The target is a DUF4294 domain-containing protein from unclassified Cytophagales.

Target sequence: MKILSIISILTLNYFNSFSQTKERIEKMTISYNGDSLITQKYELIIHSKKVYVITPVINYLHIKRGKYKRRAKIKKDRREKIFSLVNKLQWTYLEQNKNKVMGDRFYVVETFYTDNLIDNYKVSEEFLPSDFKMLFDNLNGK

Starting nanobody, numbered sequentially along the chain: QVQLVESGGGLVQVGGSLRLSCVVSGSIDDIGSMGWYRQAPGKRREMVADITLGGNPNYAGSVKGRFTISRDNAKKTSYLQMNNVKPEDTGVYYCRLRSGGSYWGQGTQVTVSS

Computed backbone of the complex, before any changes:
């Protein structure tokens, strides 16, 4: 008399699948577009706590040659601070200001999910939440 | 534990209307943007509409003027009003919640028939 056990196992697998619908952020980027001729883009790999710097390259014919990507040389204590800030980010505040761009000075934040979905947040300086600003300043050496 | 439950899907004739609902349940304090995505067989999941906590909507170009997203923050619910539906609107519609990550519902089938 084990039919109830089989049904319970199938039901549990269904609920486990349903409760596992959350997609995690694998990677995020943050960059500032403003006064600089070359804008650095920081790429943070969440699981492995790696930081890369992506520098756009634009040649003299205004044809984009590509991007240079290198792993950032960051001491352990600074890297730990950076990813502590990442863990404390309040995404709701950035979400509320999504696409509030008023001029040519703005931040771009991208999130890359485990299902390859990408979100893009573009906000003017005055709408960037303070936690994201602090993260960027720490990445940018401030 | 957070769950997103879609309802309102089904069969609808070309030119008809359908209203989808998504209710967020469970213990969650930081409900951010809510949105709707769809996936047709053999295609990638694509954004249809999203709406910020403050009520600012955004639409894919293919649905602008035909679909309307709204939300009721007290009920933790988003709505997608689909008007003048077309065959290309056929697919599985997924509710999405952004709150420190991304939560997805199980999807509801919308089938547009002539």
């Amino acid at each position: 008399m084990k039919i109830l056990s089989i049904i319970s196992i199938l039901t549990l697998n269904y609920f486990n699948s349903f409760s596992q619908t959350k997609e995690r952020i694998e990677k995020m980027t943050i960059s500032y577009n403003g006064d600089s001729l070359i804008t650095q883009k920081y790429e943070l790999i969440i699981h492995s706590k790696k930081v890369y710097v992506i520098t756009p390259v634009i040649n003299y014919l205004h044809i984009k040659r590509g991007k240079y990507k290198r792993r950032a040389k960051i001491k352990k204590d600074r890297r730990e601070k950076i990813f502590s800030l990442v863990n404390k980010l309040q995404w709701t505040y950035l979400e509320q200001n999504k696409n509030k761009v008023m001029g040519d000075r703005f931040y771009v934040v991208e999130t890359f999910y485990t299902d390859n979905l990408i979100d893009n947040y573009k906000v003017s300086e005055e709408f960037l939440p303070s936690d994201f600003k602090m993260l960027f300043d720490n990445l940018n050496g401030k | 534990q957070v769950q997103l439950v879609e309802s309102g899907g089904g069969l609808v004739q070309v030119g008809g209307s359908l209203r989808l609902s998504c209710v967020v349940s469970g213990s969650i304090d930081d409900i951010g943007s809510m949105g709707w995505y769809r996936q047709a067989p053999g295609k990638r999941r694509e954004m249809v509409a999203d709406i910020t906590l403050g009520g600012n909507p955004n639409y894919a170009g293919s649905v602008k003027g035909r679909f309307t997203i709204s939300r009721d923050n007290a009920k933790k619910t988003s709505y997608l009003q689909m008007n003048n539906v077309k065959p290309e609107d056929t697919g599985v519609y997924y509710c999405r919640l952004r709150s420190g990550g991304s939560y997805w519902g199980q999807g509801t089938q919308v089938t547009v028939s002539s």

All structures and binding effects here are computed, and none has been measured.

## Mutant 1: position 31

With Ile31 changed to Val in CDR1, the nanobody is predicted to bind about as well as the starting design. The change removes one carbon from a hydrophobic side chain. Neither version can be placed reliably on the target, so there are no contacts to compare. The starting design remains the current lead.

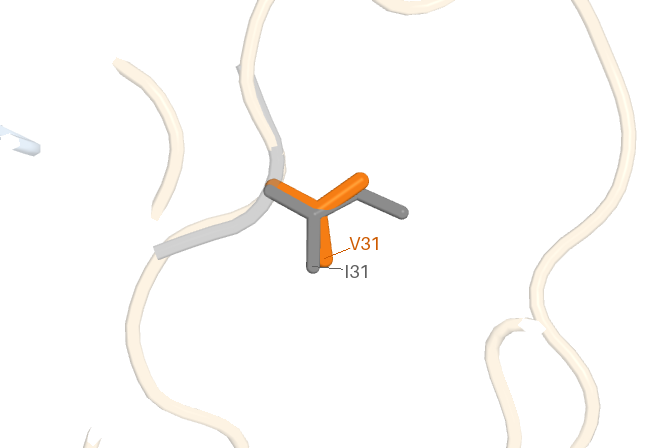
Ile31 to Val, with no target residue near enough to draw; close-ups show old side chains in gray, new ones in orange and target residues in blue. Each close-up shows one of several predicted models, with close polar atoms joined by dashes; the description keeps to bonds found in a majority of the models.

## Mutant 2: positions 33 and 50

Ser33 to Asn in CDR1, together with Asp50 to Gln in CDR2, has an unfavorable predicted effect on binding. One change enlarges a small polar residue and the other removes a negative charge. The binding mode is still unresolved, so contacts cannot explain the decline. Both are dropped.

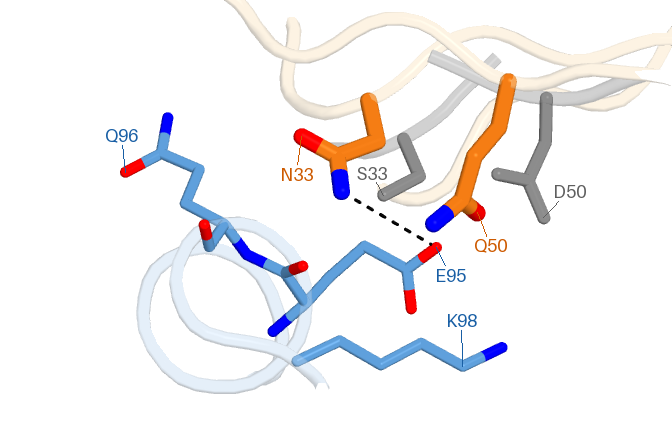
Ser33 to Asn and Asp50 to Gln, with target Glu95, Gln96 and Lys98.

## Mutant 3: positions 54, 56, 100 and 102

The mutant combining Gly54 to Leu, Asn56 to Thr, Gly100 to Arg and Ser102 to Gln is a stronger predicted binder than the current lead, and it takes that role.

A defined interface now appears. In CDR2, Leu54 rests against the target's helical Gln96, and Thr56 hydrogen-bonds to the same residue. In CDR3, Arg100 hydrogen-bonds to the backbone of target Asn87 and Leu89, a natural job for a long side chain rich in donors. Binder Gln102 pairs backbone to backbone with target Glu23, makes further hydrogen bonds to Glu23 and Asp115, and lies against Glu23 and Tyr113. Because the changes arrive together, none can take the credit alone.

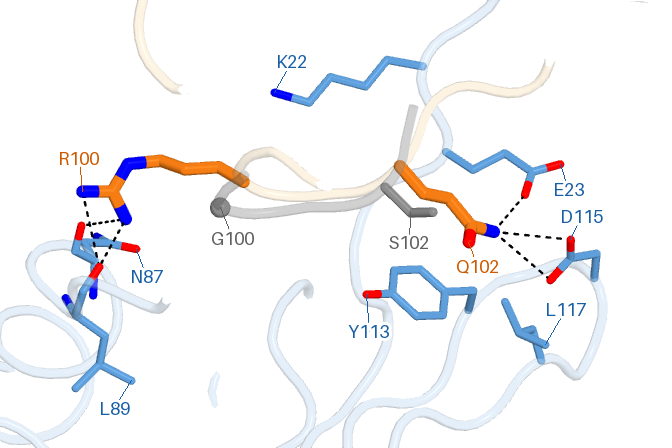
Ser102 to Gln and Gly100 to Arg, with target residues including Glu23, Asn87, Leu89, Tyr113 and Asp115.

## Mutant 4: positions 33, 53, 96 and 99

Here the changes are Ser33 to Asn, Leu53 to Gln, Arg96 to Asn and Ser99 to His, and predicted binding worsens sharply. In the current lead, Ser33 hydrogen-bonds to target Glu95, Leu53 leans on Thr92, and Ser99 only grazes Lys22. The binder's Arg96, in CDR3, engages the target's strand residues, with a salt bridge to Asp119, a hydrogen bond to Tyr113 and packing against Leu117. The mutant has no dependable pose. Losing the salt bridge is a plausible cause, though any of the changes may contribute.

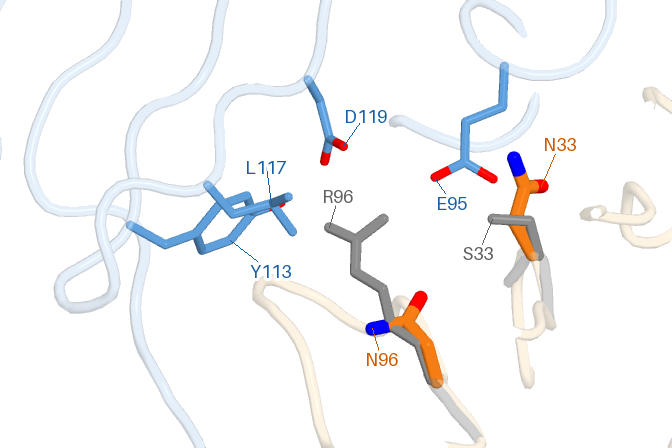
Ser33 to Asn and Arg96 to Asn, overlaid on the earlier pose, with target Glu95, Tyr113, Leu117 and Asp119.

## Mutant 5: position 33

Introducing Ser33 to Tyr lowers the binder's predicted affinity. Serine hydrogen-bonds to the target's helical Glu95 through both its backbone and its side chain, while the tyrosine mutant cannot be positioned with confidence. Both residues have a hydroxyl, so the likely difficulty is fitting a large ring this close to the helix. Ser33 stays.

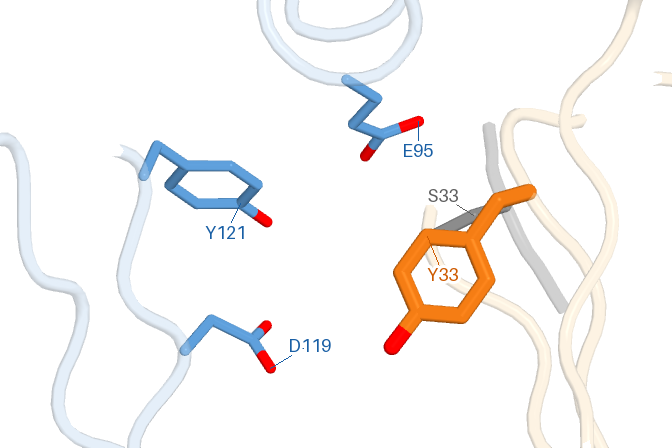
Ser33 to Tyr, with target Glu95, Asp119 and Tyr121.

## Mutant 6: positions 98 and 101

After Arg98 to Asn and Gly101 to Glu, both in CDR3, the target is expected to be bound far more weakly than by the current lead. Binder Arg98 forms salt bridges with target Glu95 and Asp119, hydrogen-bonds to Tyr113 and Tyr121, and lies against Trp91 and Glu95. Gly101 skims the target's Lys22 to Ile25 loop and Tyr113. The mutant loses its defined pose. Removing a positive charge and adding a negative one probably suits this acidic surface poorly, but the two effects cannot be separated.

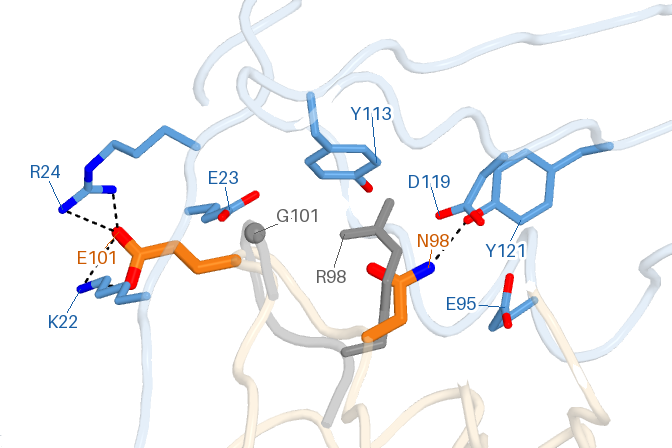
Arg98 to Asn and Gly101 to Glu, with target residues including Glu23, Glu95, Tyr113, Asp119 and Tyr121.

## Mutant 7: position 100

Arg100 to Trp is roughly neutral for predicted binding. Arginine's hydrogen bonds to the target backbone at Asn87 and Leu89 give way to hydrophobic contacts with Ile25, Val86 and Trp91, plus a backbone hydrogen bond to Lys22.

Elsewhere, binder Val2, Gln3 and Ser99 gain contacts with target Gln20, Phe18 and Lys22, respectively, while binder Arg98 stops packing against Trp91. Gains and losses appear to balance, showing how different chemistries can serve one position. The current lead keeps Arg100.

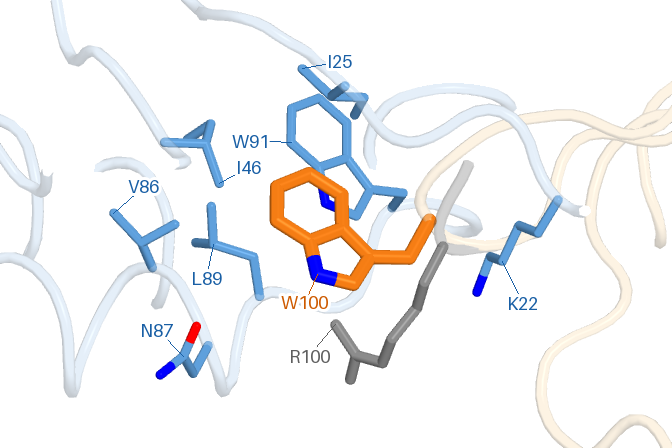
Arg100 to Trp, with target residues including Lys22, Ile25, Val86, Asn87, Leu89 and Trp91.

## Mutant 8: position 102

The Gln102 to Asn mutant is a much weaker predicted binder than the current lead. Glutamine links target Glu23, Tyr113 and Asp115, whereas asparagine yields no trustworthy placement. The amide is the same and the side chain is just one methylene shorter, which suggests that reach is critical. Gln102 is retained.

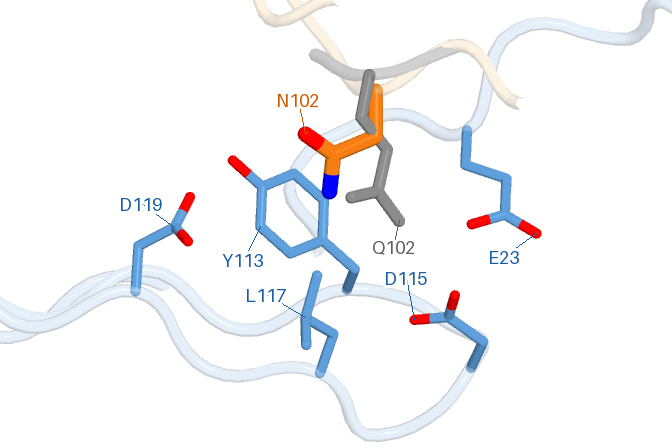
Gln102 to Asn, overlaid on the earlier pose, with target residues including Glu23, Tyr113 and Asp115.

## Mutant 9: positions 98 and 100

With Arg98 to Leu and Arg100 to Met, predicted binding worsens. These hydrophobic side chains can reproduce neither Arg98's salt bridges to target Glu95 and Asp119 nor Arg100's hydrogen bonds to the target backbone, and the pose becomes uncertain. Since position 100 tolerates tryptophan, suspicion falls more on position 98, although neither change is tested alone.

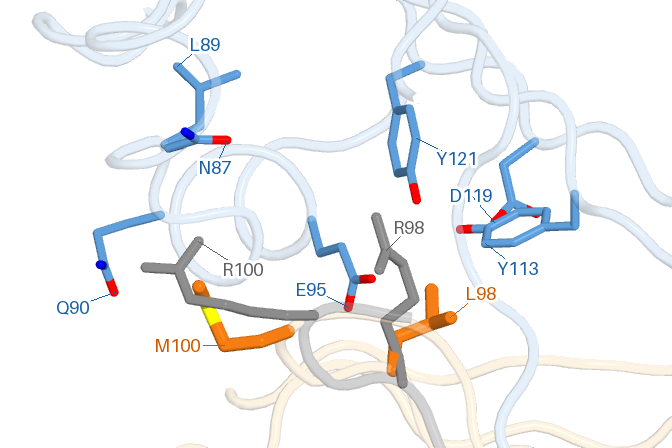
Arg98 to Leu and Arg100 to Met, with target residues including Asn87, Leu89, Glu95 and Asp119.

## Mutant 10: position 31

Introducing Ile31 to Pro greatly increases predicted affinity, and this mutant becomes the current lead. Isoleucine has no lasting contact with the target, but the backbone of Pro31 hydrogen-bonds to the helical Thr92. Binder Tyr103 also comes to rest on target Thr21. Proline restricts backbone rotation, so it may hold CDR1 in a shape that suits the helix. Valine offers no such restraint, though its neutral result comes from a design without a settled pose.

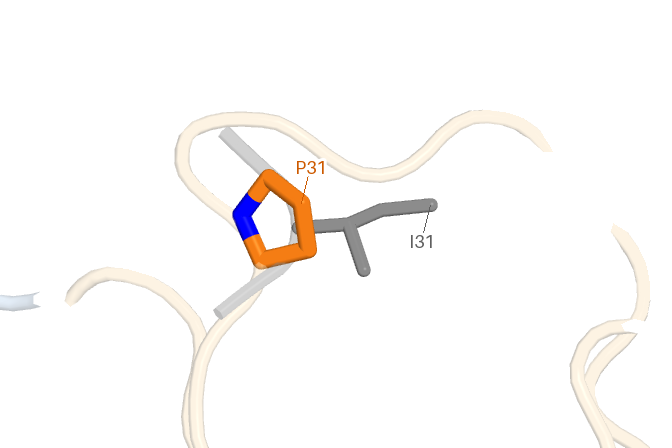
Ile31 to Pro, with no target residue near enough to draw.

## Mutant 11: position 96

Following the binder change Arg96 to Gln, the target is predicted to be bound far less well. Arginine lies along target Leu117 and forms a salt bridge with Asp119. Glutamine is shorter and uncharged, and no reliable complex emerges. This single change suggests that hydrogen-bonding ability cannot replace arginine's charge and length, so Arg96 stays.

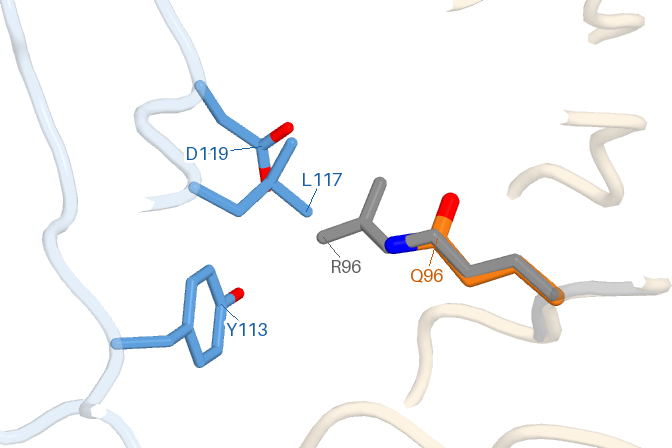
Binder Arg96 to Gln, overlaid on the earlier pose, with target Tyr113, Leu117 and Asp119.

## Mutant 12: positions 50, 53, 100 and 101

The combination of Asp50 to Gly, Leu53 to Ile, Arg100 to Phe and Gly101 to Tyr is strongly unfavorable for predicted binding. In the current lead, Asp50 and Leu53 make only glancing contact with target Lys98 and Thr92, respectively. Arg100 holds the target backbone at Asn87 and Leu89, and Gly101 brushes the Lys22 to Ile25 loop. The mutant's pose is undetermined. Tyrosine may crowd that loop, but the other changes prevent a firm conclusion.

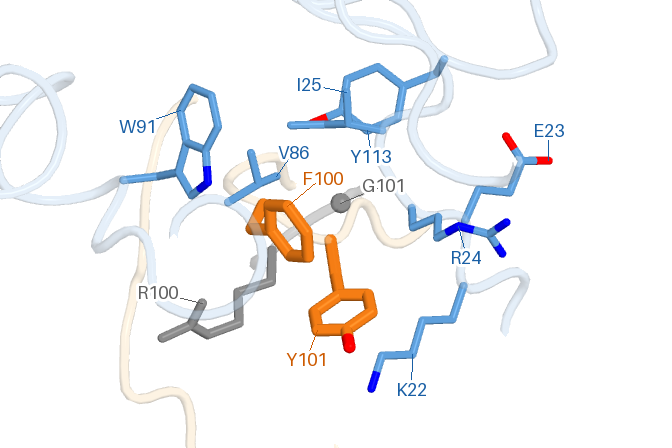
Arg100 to Phe and Gly101 to Tyr, with target residues including Lys22, Glu23, Ile25, Val86 and Trp91.

## Mutant 13: positions 100 and 101

The mutant carrying Arg100 to Gln and Gly101 to Ala is a far weaker predicted binder than the current lead, and it has no well-defined position on the target. Glutamine may be too short to reach the backbone of target Asn87 and Leu89. Alternatively, position 101 may need glycine's small size or backbone freedom. That would also fit the glutamate and tyrosine results, although each involves other changes. The binder keeps Arg100 and Gly101.

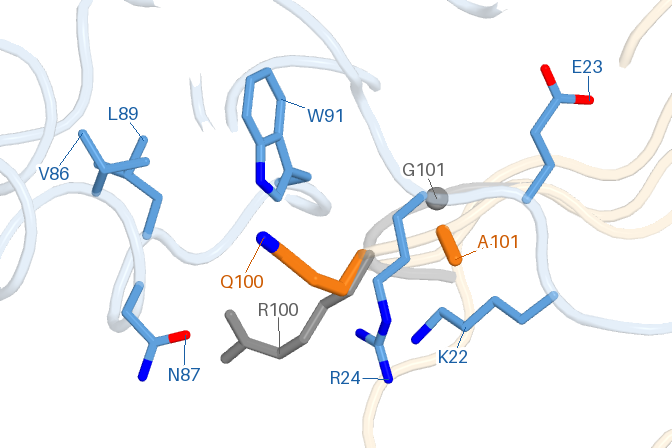
Arg100 to Gln and Gly101 to Ala, overlaid on the earlier pose, with target residues including Lys22, Glu23, Asn87 and Leu89.

## Mutant 14: positions 33 and 58

The changes here are Ser33 to Ala and Asn58 to Asp, and predicted binding improves, making this the current lead. Ala33 keeps the backbone hydrogen bond to target Glu95, so a hydroxyl seems unnecessary. In CDR2, Asn58 has no persistent contact, while Asp58 lightly touches target Lys98 and Asn99, where its negative charge may complement the lysine. Meanwhile, binder Arg98 loses its salt bridge and packing with Glu95. The contacts do not clearly explain the gain or show which change supplies it.

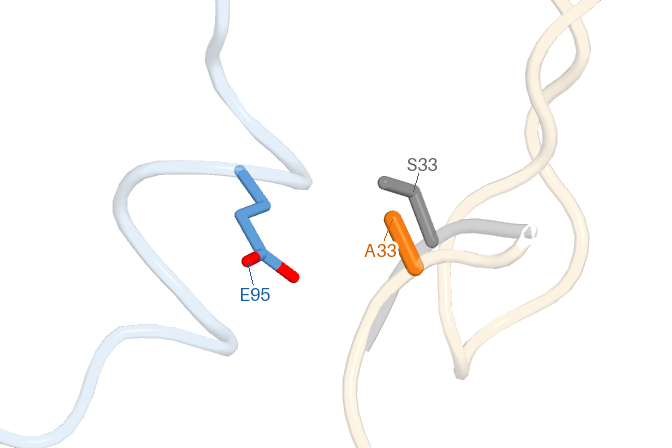
Ser33 to Ala, with target Glu95.

## Mutant 15: position 96

Introducing Arg96 to Phe into the binder sharply reduces predicted affinity. A ring could in principle cover target Leu117, but it cannot form arginine's salt bridge with Asp119, and the mutant finds no convincing pose. Together with the asparagine and glutamine results, this points to a need for positive charge. Arg96 remains.

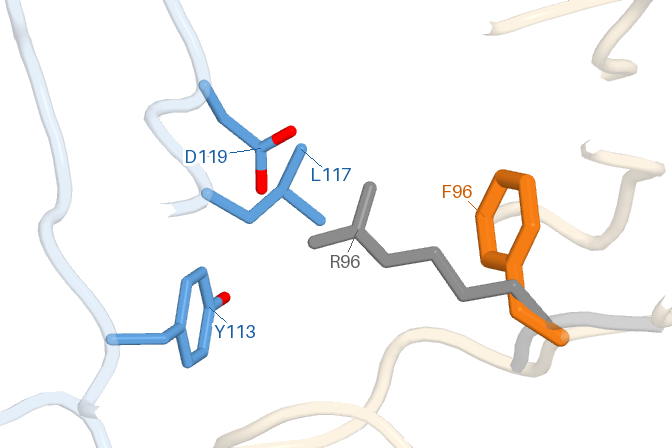
Binder Arg96 to Phe, overlaid on the earlier pose, with target Tyr113, Leu117 and Asp119.

## Mutant 16: positions 53 and 99

After Leu53 to Asn and Ser99 to Gln, the target is expected to be bound less well than by the current lead. Position 53 trades packing against target Thr92 for a hydrogen bond to Gln96. Binder Gln99 keeps serine's backbone hydrogen bond to target Lys22 and adds one through its side chain, and Arg100's backbone now bonds to Lys22 too.

However, binder Thr52 and Thr56 lose their hydrogen bonds to target Gln96, and Tyr103 leaves Thr21. The new bonds apparently fail to make up for the contacts lost, and neither change is kept.

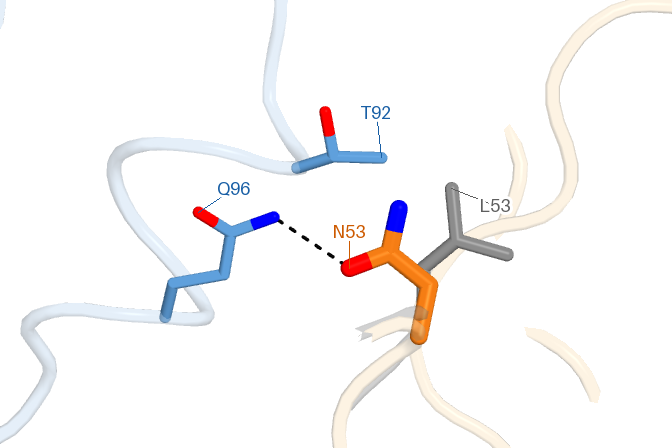
Leu53 to Asn, with target Thr92 and Gln96.

## What the predictions favor

The best design overall is mutant 14, predicted to bind far better than the start and with a confidently modelled interface. It carries Ile31 to Pro, Ser33 to Ala, Gly54 to Leu, Asn56 to Thr, Asn58 to Asp, Gly100 to Arg and Ser102 to Gln.

Final sequence: QVQLVESGGGLVQVGGSLRLSCVVSGSIDDPGAMGWYRQAPGKRREMVADITLLGTPDYAGSVKGRFTISRDNAKKTSYLQMNNVKPEDTGVYYCRLRSRGQYWGQGTQVTVSS

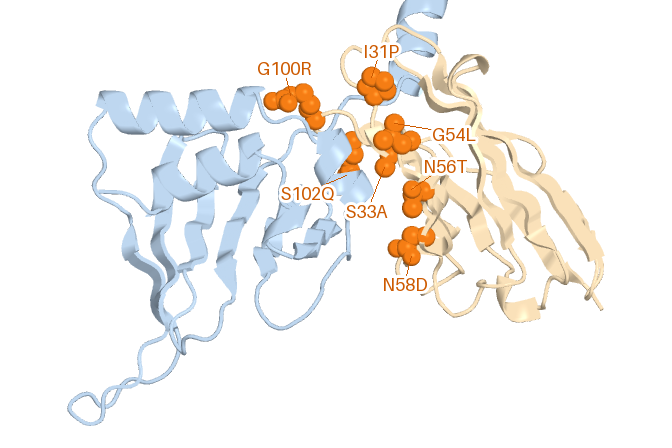
The final complex, with the target in pale blue, the binder in pale orange and side chains that differ from the start as orange spheres.

In CDR3, the predictions favor arginines at 96 and 98, both paired with target Asp119, and a glutamine at 102 that reaches target Glu23, Tyr113 and Asp115. Position 100 accepts arginine, which bonds to the target backbone, or tryptophan, which finds hydrophobic contacts. Around these, binder Ser99 and Tyr103 meet the target's Thr21 and Lys22 loop, while framework Tyr37 and Trp104 cover target Leu117.

Along the target's helical surface, the predictions favor proline at binder position 31 and a small residue at 33, whose backbone bonds to Glu95. In CDR2, Leu53 sits against target Thr92, and Thr52, Leu54 and Thr56 gather around target Gln96.

They argue against removing the charge at binder position 96, shortening Gln102 or putting a bulky ring at 33. With less certainty, since these changes are tested only in combination, they also argue against replacing the binder's Arg98, Gly101 or Leu53.